Researcher: The target is the toluene tolerance protein from Desulfobacterales: MLLGFSAVLAETRPPMQTVKERIDQIITVLNDPQYHAPAKKEAQRDKIWEIASPMFDFMEISRRTVGSNWEKFTEEEKERFTAIFTRFLGNSYIDKMQGEYHNEQIVYVKELVREPQALVQTRLVREGAGMPIDYRMKLEDGEWKIYDILVENGVSIVQNYRVQFQSILQKEPPSHLIKRLEDKLKA

The starting minibinder is: MSLDKMIVKLRKLVKKYGLPKKEIEKFIKRLQDVTGKAFLQKNGNDKEFKKEIIKKAEEVKKTLFKIKPYFKKDEKLFKRFLKFINWLLNMAKQ

Predicted starting complex, target first:
């Protein structure tokens, strides 16, 4: 008898609800006048990161971005790559939010669920059609986590980086890729 | 051009020329549904789901050709929808 099944799952939030709660908080921070002065932009970045980072499975993002070459990485290299790539992604996307957000509305369109996978479809709307931002999510340990973002016409952030990394990894070991990313962050 | 922008243009054509709204909205819904499924499955390995996506995308493609006459005033828009559907099919087959 599965009588308690629904009660147990009542604490598991749907993918849409998970995304909406965090993104609405990020929008609140982006609109908060306390961060509008240039001297406050680093504090705003830190707050956005604090809200955003729990939504993501950065190890899974890293694995998918490296692709089949992931098998070449030692466990230490997987951890190092994940840490550096996470910083690279975070810097890149939060900078874009801070520079490009102009009071657009987020429309939460629908979710598609095929466990353990889900897609949460959103639109960033100022005028007209809006810019699609879709979150590919995976259920792990009772939580939905983002492992990829699709922008515009289904363009995968993970796939874009995967093309670049596969080119490098065909000729260089994982340690060299990690060093290249570290150097880009210092430049 | 994004699918969302193509849909906006198609809806403007419907309004401007009095095209069959119900038939065209049905096409839009079916295309949006299969697009979402394709995005969910992107780079996945669910063979049965991939077959479903391919079947539905082919059905949407057939529907696009049936409604082709409604694109008389914007044949480039028809070609954009066709290119998008073919791209979905290619992605689903990977």
């Amino acid at each position: 008898m599965l009588l308690g099944f629904s009660a147990v799952l009542a604490e598991t939030r749907p993918p849409m609800q998970t995304v909406k709660e965090r993104i609405d908080q990020i929008i609140t921070v982006l609109n908060d006048p306390q961060y509008h002065a240039p001297a406050k932009k680093e504090a705003q970045r830190d707050k956005i990161w604090e809200i955003a980072s729990p939504m993501f499975d950065f190890m899974e993002i890293s694995r998918r971005t490296v692709g089949s070459n992931w098998e070449k990485f030692t466990e230490e290299e997987k951890e190092r790559f994940t840490a550096i790539f996470t910083r690279f992604l975070g810097n890149s996307y939060i900078d874009k939010m801070q520079g490009e957000y102009h009071n657009e509305q987020i429309v939460y369109v629908k979710e598609l669920v095929r466990e353990p996978q889900a897609l949460v479809q959103t639109r960033l709307v100022r005028e007209g059609a809006g810019m699609p931002i879709d979150y590919r999510m995976k259920l792990e340990d009772g939580e939905w986590k983002i492992y990829d973002i699709l922008v515009e016409n289904g363009v995968s952030i993970v796939q874009n980086y995967r093309v670049q990394f596969q080119s490098i990894l065909q000729k260089e070991p994982p340690s060299h890729l990690i060093k290249r990313l570290e150097d880009k962050l210092k430049a | 051009m994004s699918l969302d922008k193509m849909i906006v243009k198609l809806r403007k054509l419907v309004k401007k020329y009095g095209l069959p709204k119900k038939e065209i909205e049905k096409f839009i819904k079916r295309l949006q549904d299969v697009t979402g499924k394709a995005f969910l499955q992107k780079n996945g390995n669910d063979k049965e789901f991939k077959k479903e996506i391919i079947k539905k995308a082919e059905e949407v493609k057939k529907t696009l050709f049936k409604i082709k006459p409604y694109f008389k005033k914007d044949e480039k828009l028809f070609k954009r929808f066709l290119k998008f559907i073919n791209w979905l099919l290619n992605m689903a087959k990977q």

Modeller: All structures and effects described here come from a prediction model rather than measurement, and real binding may differ.

Researcher: What does Phe39→Leu do in the binder's second helix?

Modeller: Phe39 rests against target Leu119, Leu150 and Gly154, and its backbone hydrogen-bonds to target Arg136. With leucine, predicted binding is greatly reduced, so the starting design remains the baseline. The variant cannot be placed reliably on the target. Leucine is also hydrophobic, but probably fills this patch less well than the broad ring.

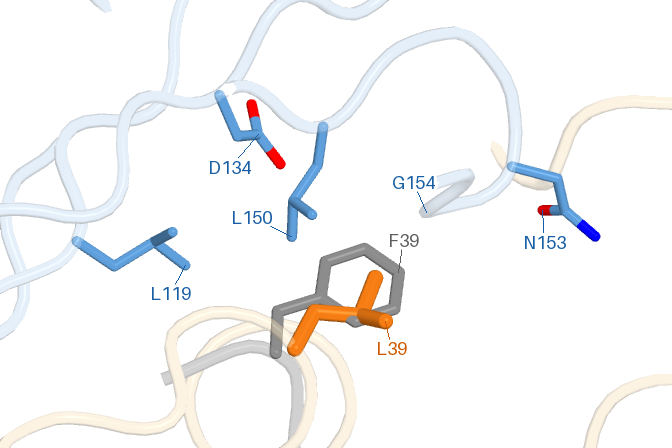
Phe39→Leu laid onto the baseline pose, with the old side chain gray, the new one orange and target residues, including Leu119, Leu150 and Gly154, blue. Throughout, dashed lines are the polar contacts of just the one model drawn; the text counts only contacts that most of the models share.

Researcher: What about Lys42→Trp/Phe84→His?

Modeller: Lys42, in a loop, touches target Arg136 and Ser156 and makes a backbone hydrogen bond to Arg136. Phe84, in helix 4, meets target Asn153. Predicted affinity falls sharply, and neither substitution is kept. No dependable binding arrangement emerges. Extra bulk at 42, greater polarity at 84 or both could be responsible.

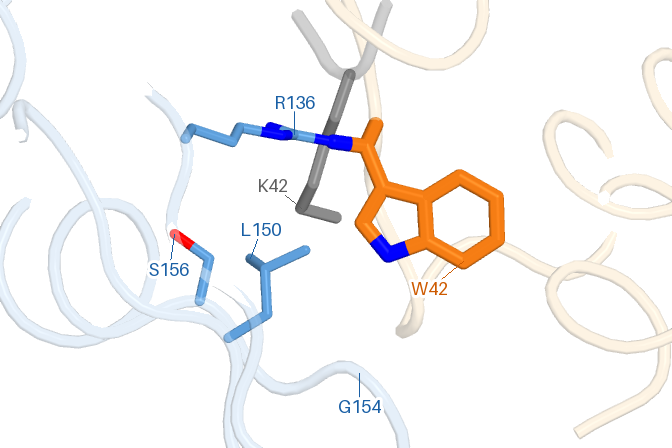
Lys42→Trp beside target Arg136, Leu150, Gly154 and Ser156.

Researcher: And Gln41→Glu?

Modeller: Gln41, in helix 2, only grazes target Arg136. Predicted binding is improved, and this design becomes the baseline. Glu41 still just brushes Arg136, though its negative charge may suit that positive neighbour. Elsewhere, binder Trp87 gains contact with target Asn153, and binder Lys29 no longer sits near the similarly charged target Lys110, which may also help.

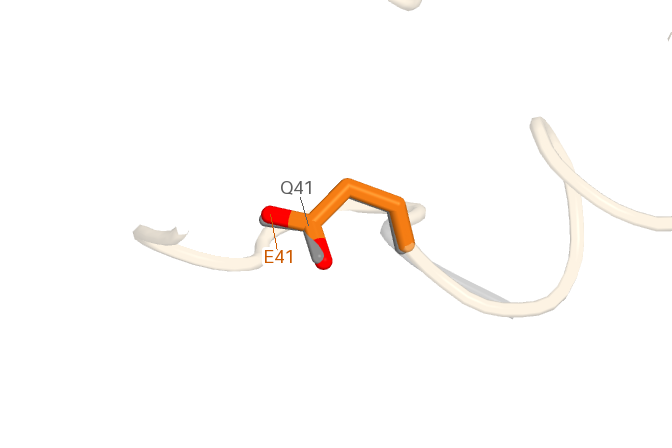
Gln41→Glu, with no target residue near enough to draw.

Researcher: How does Glu58→Leu fare?

Modeller: Glu58, in helix 3, has no consistent contact with the target. Predicted binding is essentially unchanged, so the baseline stays. Leucine finds no partner either, which probably explains the indifference, although binder Trp87 loses its contact with target Asn153.

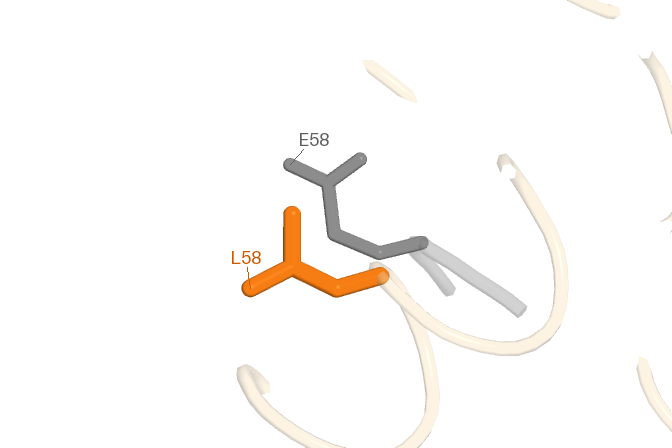
Glu58→Leu, with no target residue in drawing range.

Researcher: What happens with Asp46→Glu/Phe84→Ile?

Modeller: Asp46, in a loop, forms a salt bridge with target Arg114, while Phe84 lightly touches target Asn153. The pair is predicted to diminish binding greatly and is dropped. The binder's position becomes uncertain. Glutamate keeps the charge but may be too long for the bridge; losing the ring at 84 could also be the cause.

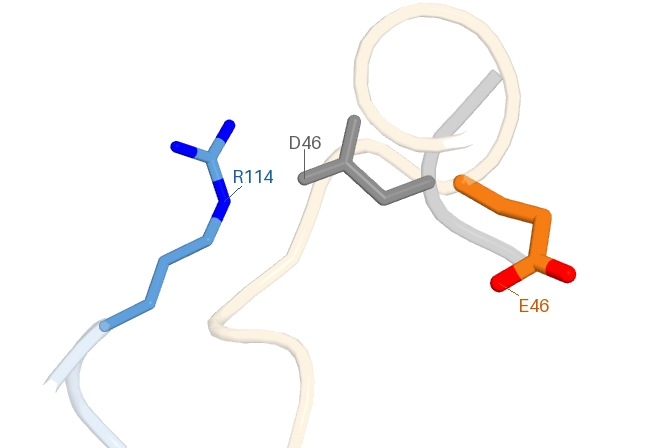
Asp46→Glu overlaid on the baseline pose, beside target Arg114.

Researcher: And Asp4→Glu/Lys5→Arg, in helix 1?

Modeller: Asp4 lies against target Arg123 in a salt bridge, and Lys5 contacts target Ala129. Predicted affinity falls, so the baseline stands. Glu4 keeps the bridge and also reaches target Pro132, while Arg5 only skims Ala129. Both charges are preserved, and these small shifts don't clearly explain the loss.

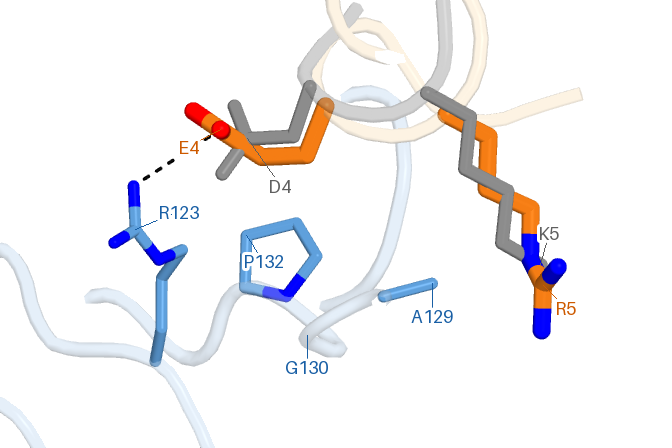
Asp4→Glu/Lys5→Arg near target Arg123, Ala129 and Pro132.

Researcher: What does Lys42→Met do?

Modeller: In this baseline, Lys42 touches target Ser156 and hydrogen-bonds through its backbone to target Arg136. Predicted affinity rises, and Met42 is carried forward alongside Glu41. It keeps the backbone bond and settles against target Arg136 and Leu150, although binder Trp87 leaves target Asn153. A flexible, uncharged chain plausibly suits the hydrophobic leucine while removing a positive charge beside the arginine.

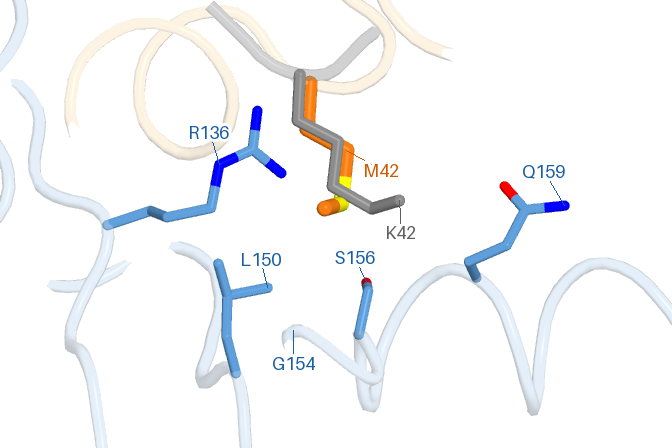
Lys42→Met among target Arg136, Leu150, Gly154 and Ser156.

Researcher: And Met42→Trp at the same position?

Modeller: This replaces the methionine lying against target Arg136 and Leu150. Predicted binding is strongly reduced, so Met42 stays. No trustworthy pose emerges, but the large, rigid ring probably fails to fit where slender lysine and methionine can. Tryptophan might therefore have been enough to cause the earlier loss with Lys42→Trp/Phe84→His.

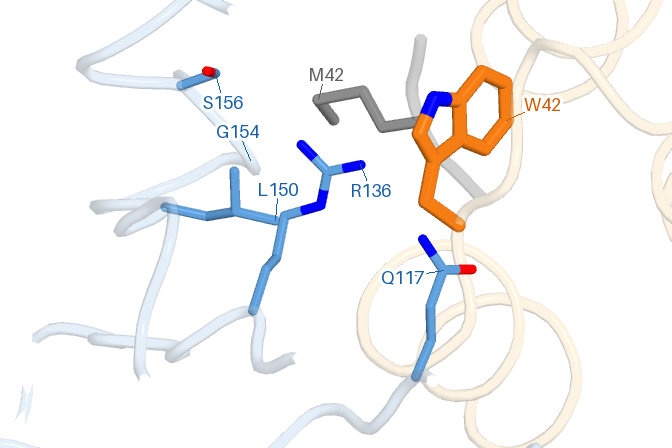
Met42→Trp laid onto the baseline pose, near target Gln117, Arg136 and Leu150.

Researcher: What about Leu40→Asp?

Modeller: Leu40, in helix 2, nestles against target Arg114, Gln117, Ala118 and Leu119. Predicted affinity falls steeply, and leucine is retained. The variant has no well-defined placement. Even with an arginine nearby, aspartate probably sacrifices hydrophobic packing and puts a charge where water has limited access.

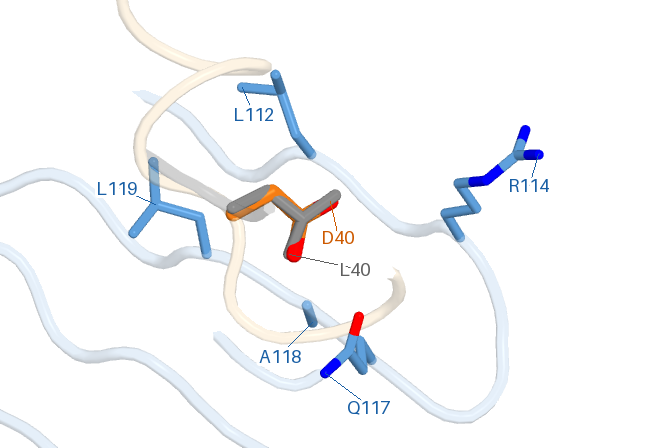
Leu40→Asp overlaid on the baseline pose, with target Arg114, Gln117, Ala118 and Leu119.

Researcher: How does Phe49→Tyr compare?

Modeller: Phe49, in helix 3, leans on target Arg114. The substitution leaves predicted binding about the same and is not adopted. Tyrosine maintains that contact, suggesting that either aromatic ring suits the arginine. Binder Met1 loses a backbone hydrogen bond to target Asn153 at no evident net cost.

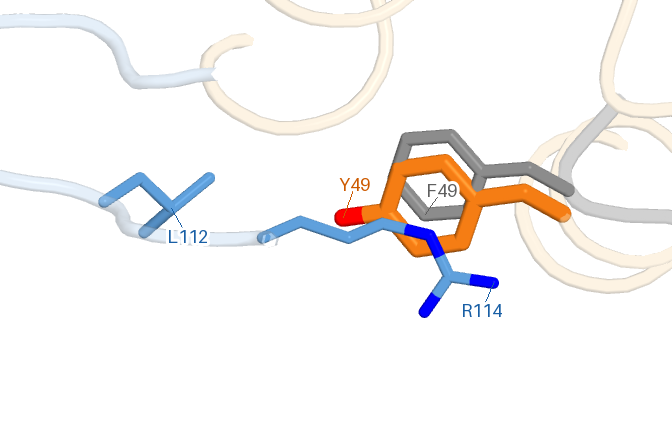
Phe49→Tyr beside target Leu112 and Arg114.

Researcher: And Pro69→Lys?

Modeller: Pro69, in helix 3, has no regular partner on the target. Predicted affinity holds roughly level, and the baseline stays. Lysine makes no lasting contact either. Replacing proline can steady a helix, but no binding benefit is predicted here.

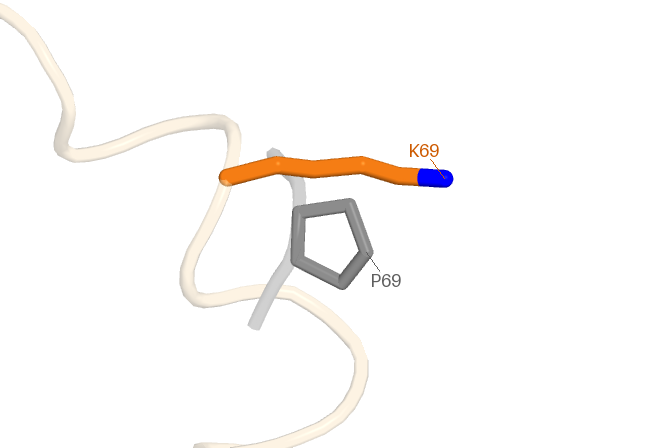
Pro69→Lys, with no target residue close enough to show.

Researcher: What comes of Lys29→Arg/Asp46→Tyr?

Modeller: Lys29, in helix 2, is again near the positive target Lys110 in this baseline, and Asp46 pairs with target Arg114. Predicted binding is severely reduced, so both substitutions are discarded. The new contacts cannot be read reliably. Tyrosine cannot form the salt bridge, and arginine keeps the positive charge near Lys110. Both designs that replace Asp46 fare badly, hinting that it matters, but neither isolates it.

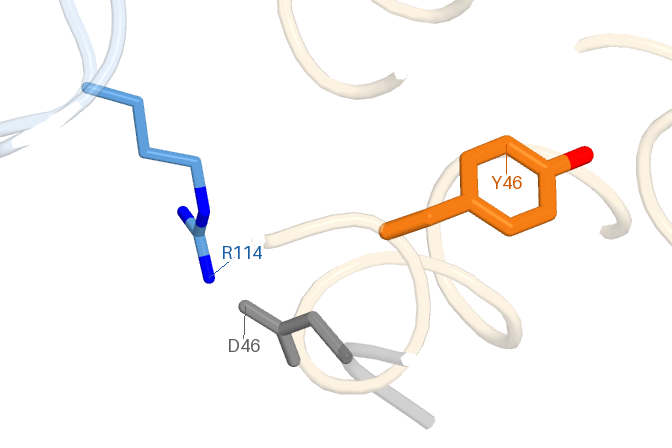
Asp46→Tyr laid onto the baseline pose, next to target Arg114.

Researcher: What about Gly36→Ala/Trp87→Tyr?

Modeller: Gly36, in helix 2, skims target Leu112, Leu119 and Gln121. Trp87, in helix 4, now rests on target Gly154. Together the substitutions are predicted to boost binding, and both join the baseline. Ala36 touches the same residues just as lightly, while Tyr87 hydrogen-bonds to the backbone of target Asn153. Binder Lys37 and Leu40 gain contact with target Leu112, and binder Phe39 with Asn153. Alanine may stabilize the helix and tyrosine may add a polar anchor, but their contributions can't be separated.

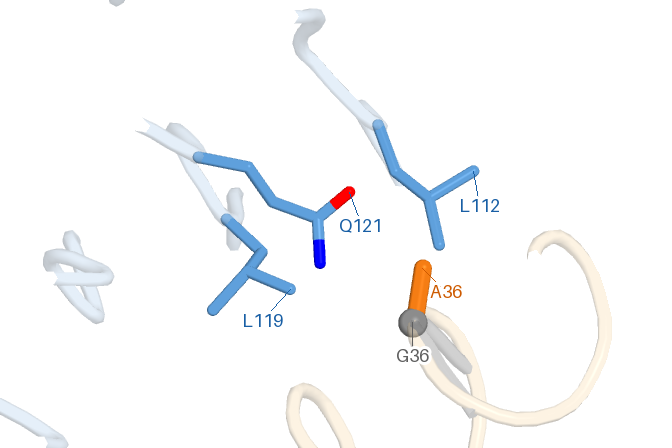
Gly36→Ala facing target Leu112, Leu119 and Gln121.

Researcher: And Ala36→Trp?

Modeller: Ala36 makes only glancing contact with target Leu112, Leu119 and Gln121. Predicted affinity falls a long way, so alanine stays. Tryptophan presses against those residues and target Lys110, and binder Met42 regains packing against target Arg136. However, binder Asp33 loses its salt bridge to Lys110, and binder Asp4 and Lys37 stop packing against target Arg123 and Leu112, respectively. The ring seems to win its contacts by displacing others.

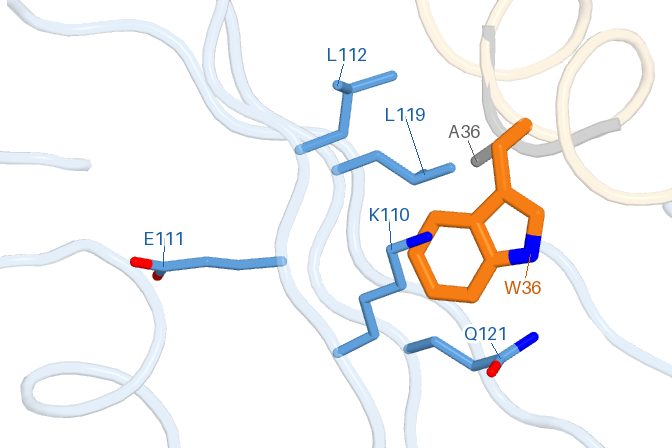
Ala36→Trp against target Lys110, Leu112, Leu119 and Gln121.

Researcher: What does Phe49→Tyr do on this baseline?

Modeller: Phe49 still lies against target Arg114. Predicted binding is again practically unchanged, and phenylalanine stays. Tyrosine keeps the same contact, so its hydroxyl appears to add little.

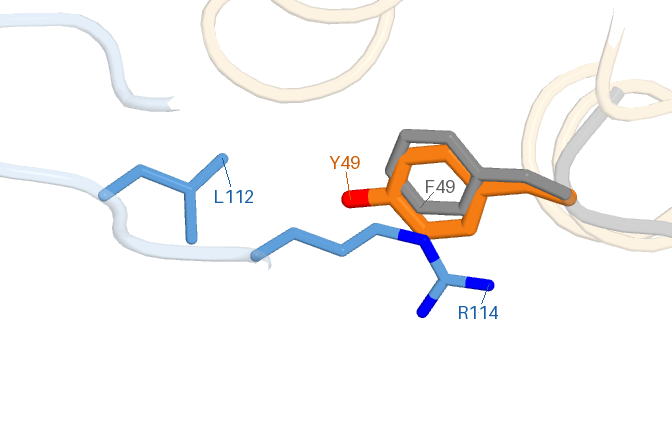
Phe49→Tyr with target Leu112 and Arg114.

Researcher: Which design is best overall?

Modeller: The one carrying Gly36→Ala/Gln41→Glu/Lys42→Met/Trp87→Tyr. Its predicted binding is greatly improved over the start, and its modelled interface is well defined. Its sequence is: MSLDKMIVKLRKLVKKYGLPKKEIEKFIKRLQDVTAKAFLEMNGNDKEFKKEIIKKAEEVKKTLFKIKPYFKKDEKLFKRFLKFINYLLNMAKQ

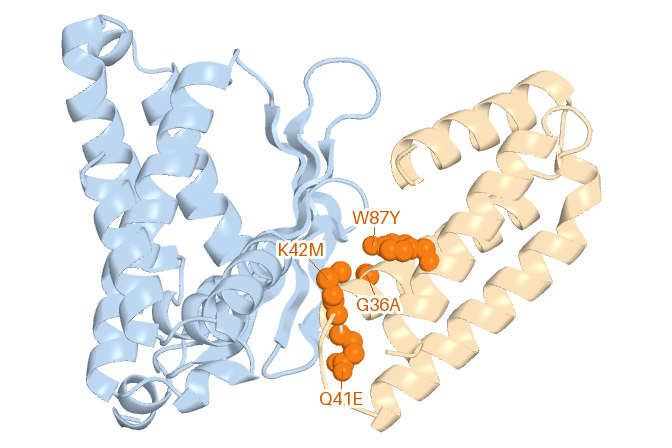
The whole final complex, with the target pale blue, the binder pale orange and side chains that differ from the start as orange spheres.

Researcher: What does this target want from a binder?

Modeller: The predictions favor a hydrophobic centre laid across the target strands bearing Leu112, Leu119 and Leu150. On the binder, that means phenylalanine at 39, leucine at 40 and a slender, uncharged methionine at 42, with backbone hydrogen bonds from 39 and 42 to target Arg136.

Around that centre, they favor acids facing the target's positive residues. Binder Asp4, Asp33 and Asp46 pair with target Arg123, Lys110 and Arg114, respectively, though none is tested alone, and binder Glu41 lies near Arg136. Either phenylalanine or tyrosine serves at 49. A small alanine at 36 is favored in combination with tyrosine at 87, which bonds to the backbone of target Asn153.

The predictions argue against tryptophan at 36 or 42, leucine at 39 and aspartate at 40. Less certainly, they disfavor replacing binder Asp46 or Phe84, or lengthening residues 4 and 5 together. The substitutions away from the interface, at 58 and 69, bring no predicted gain.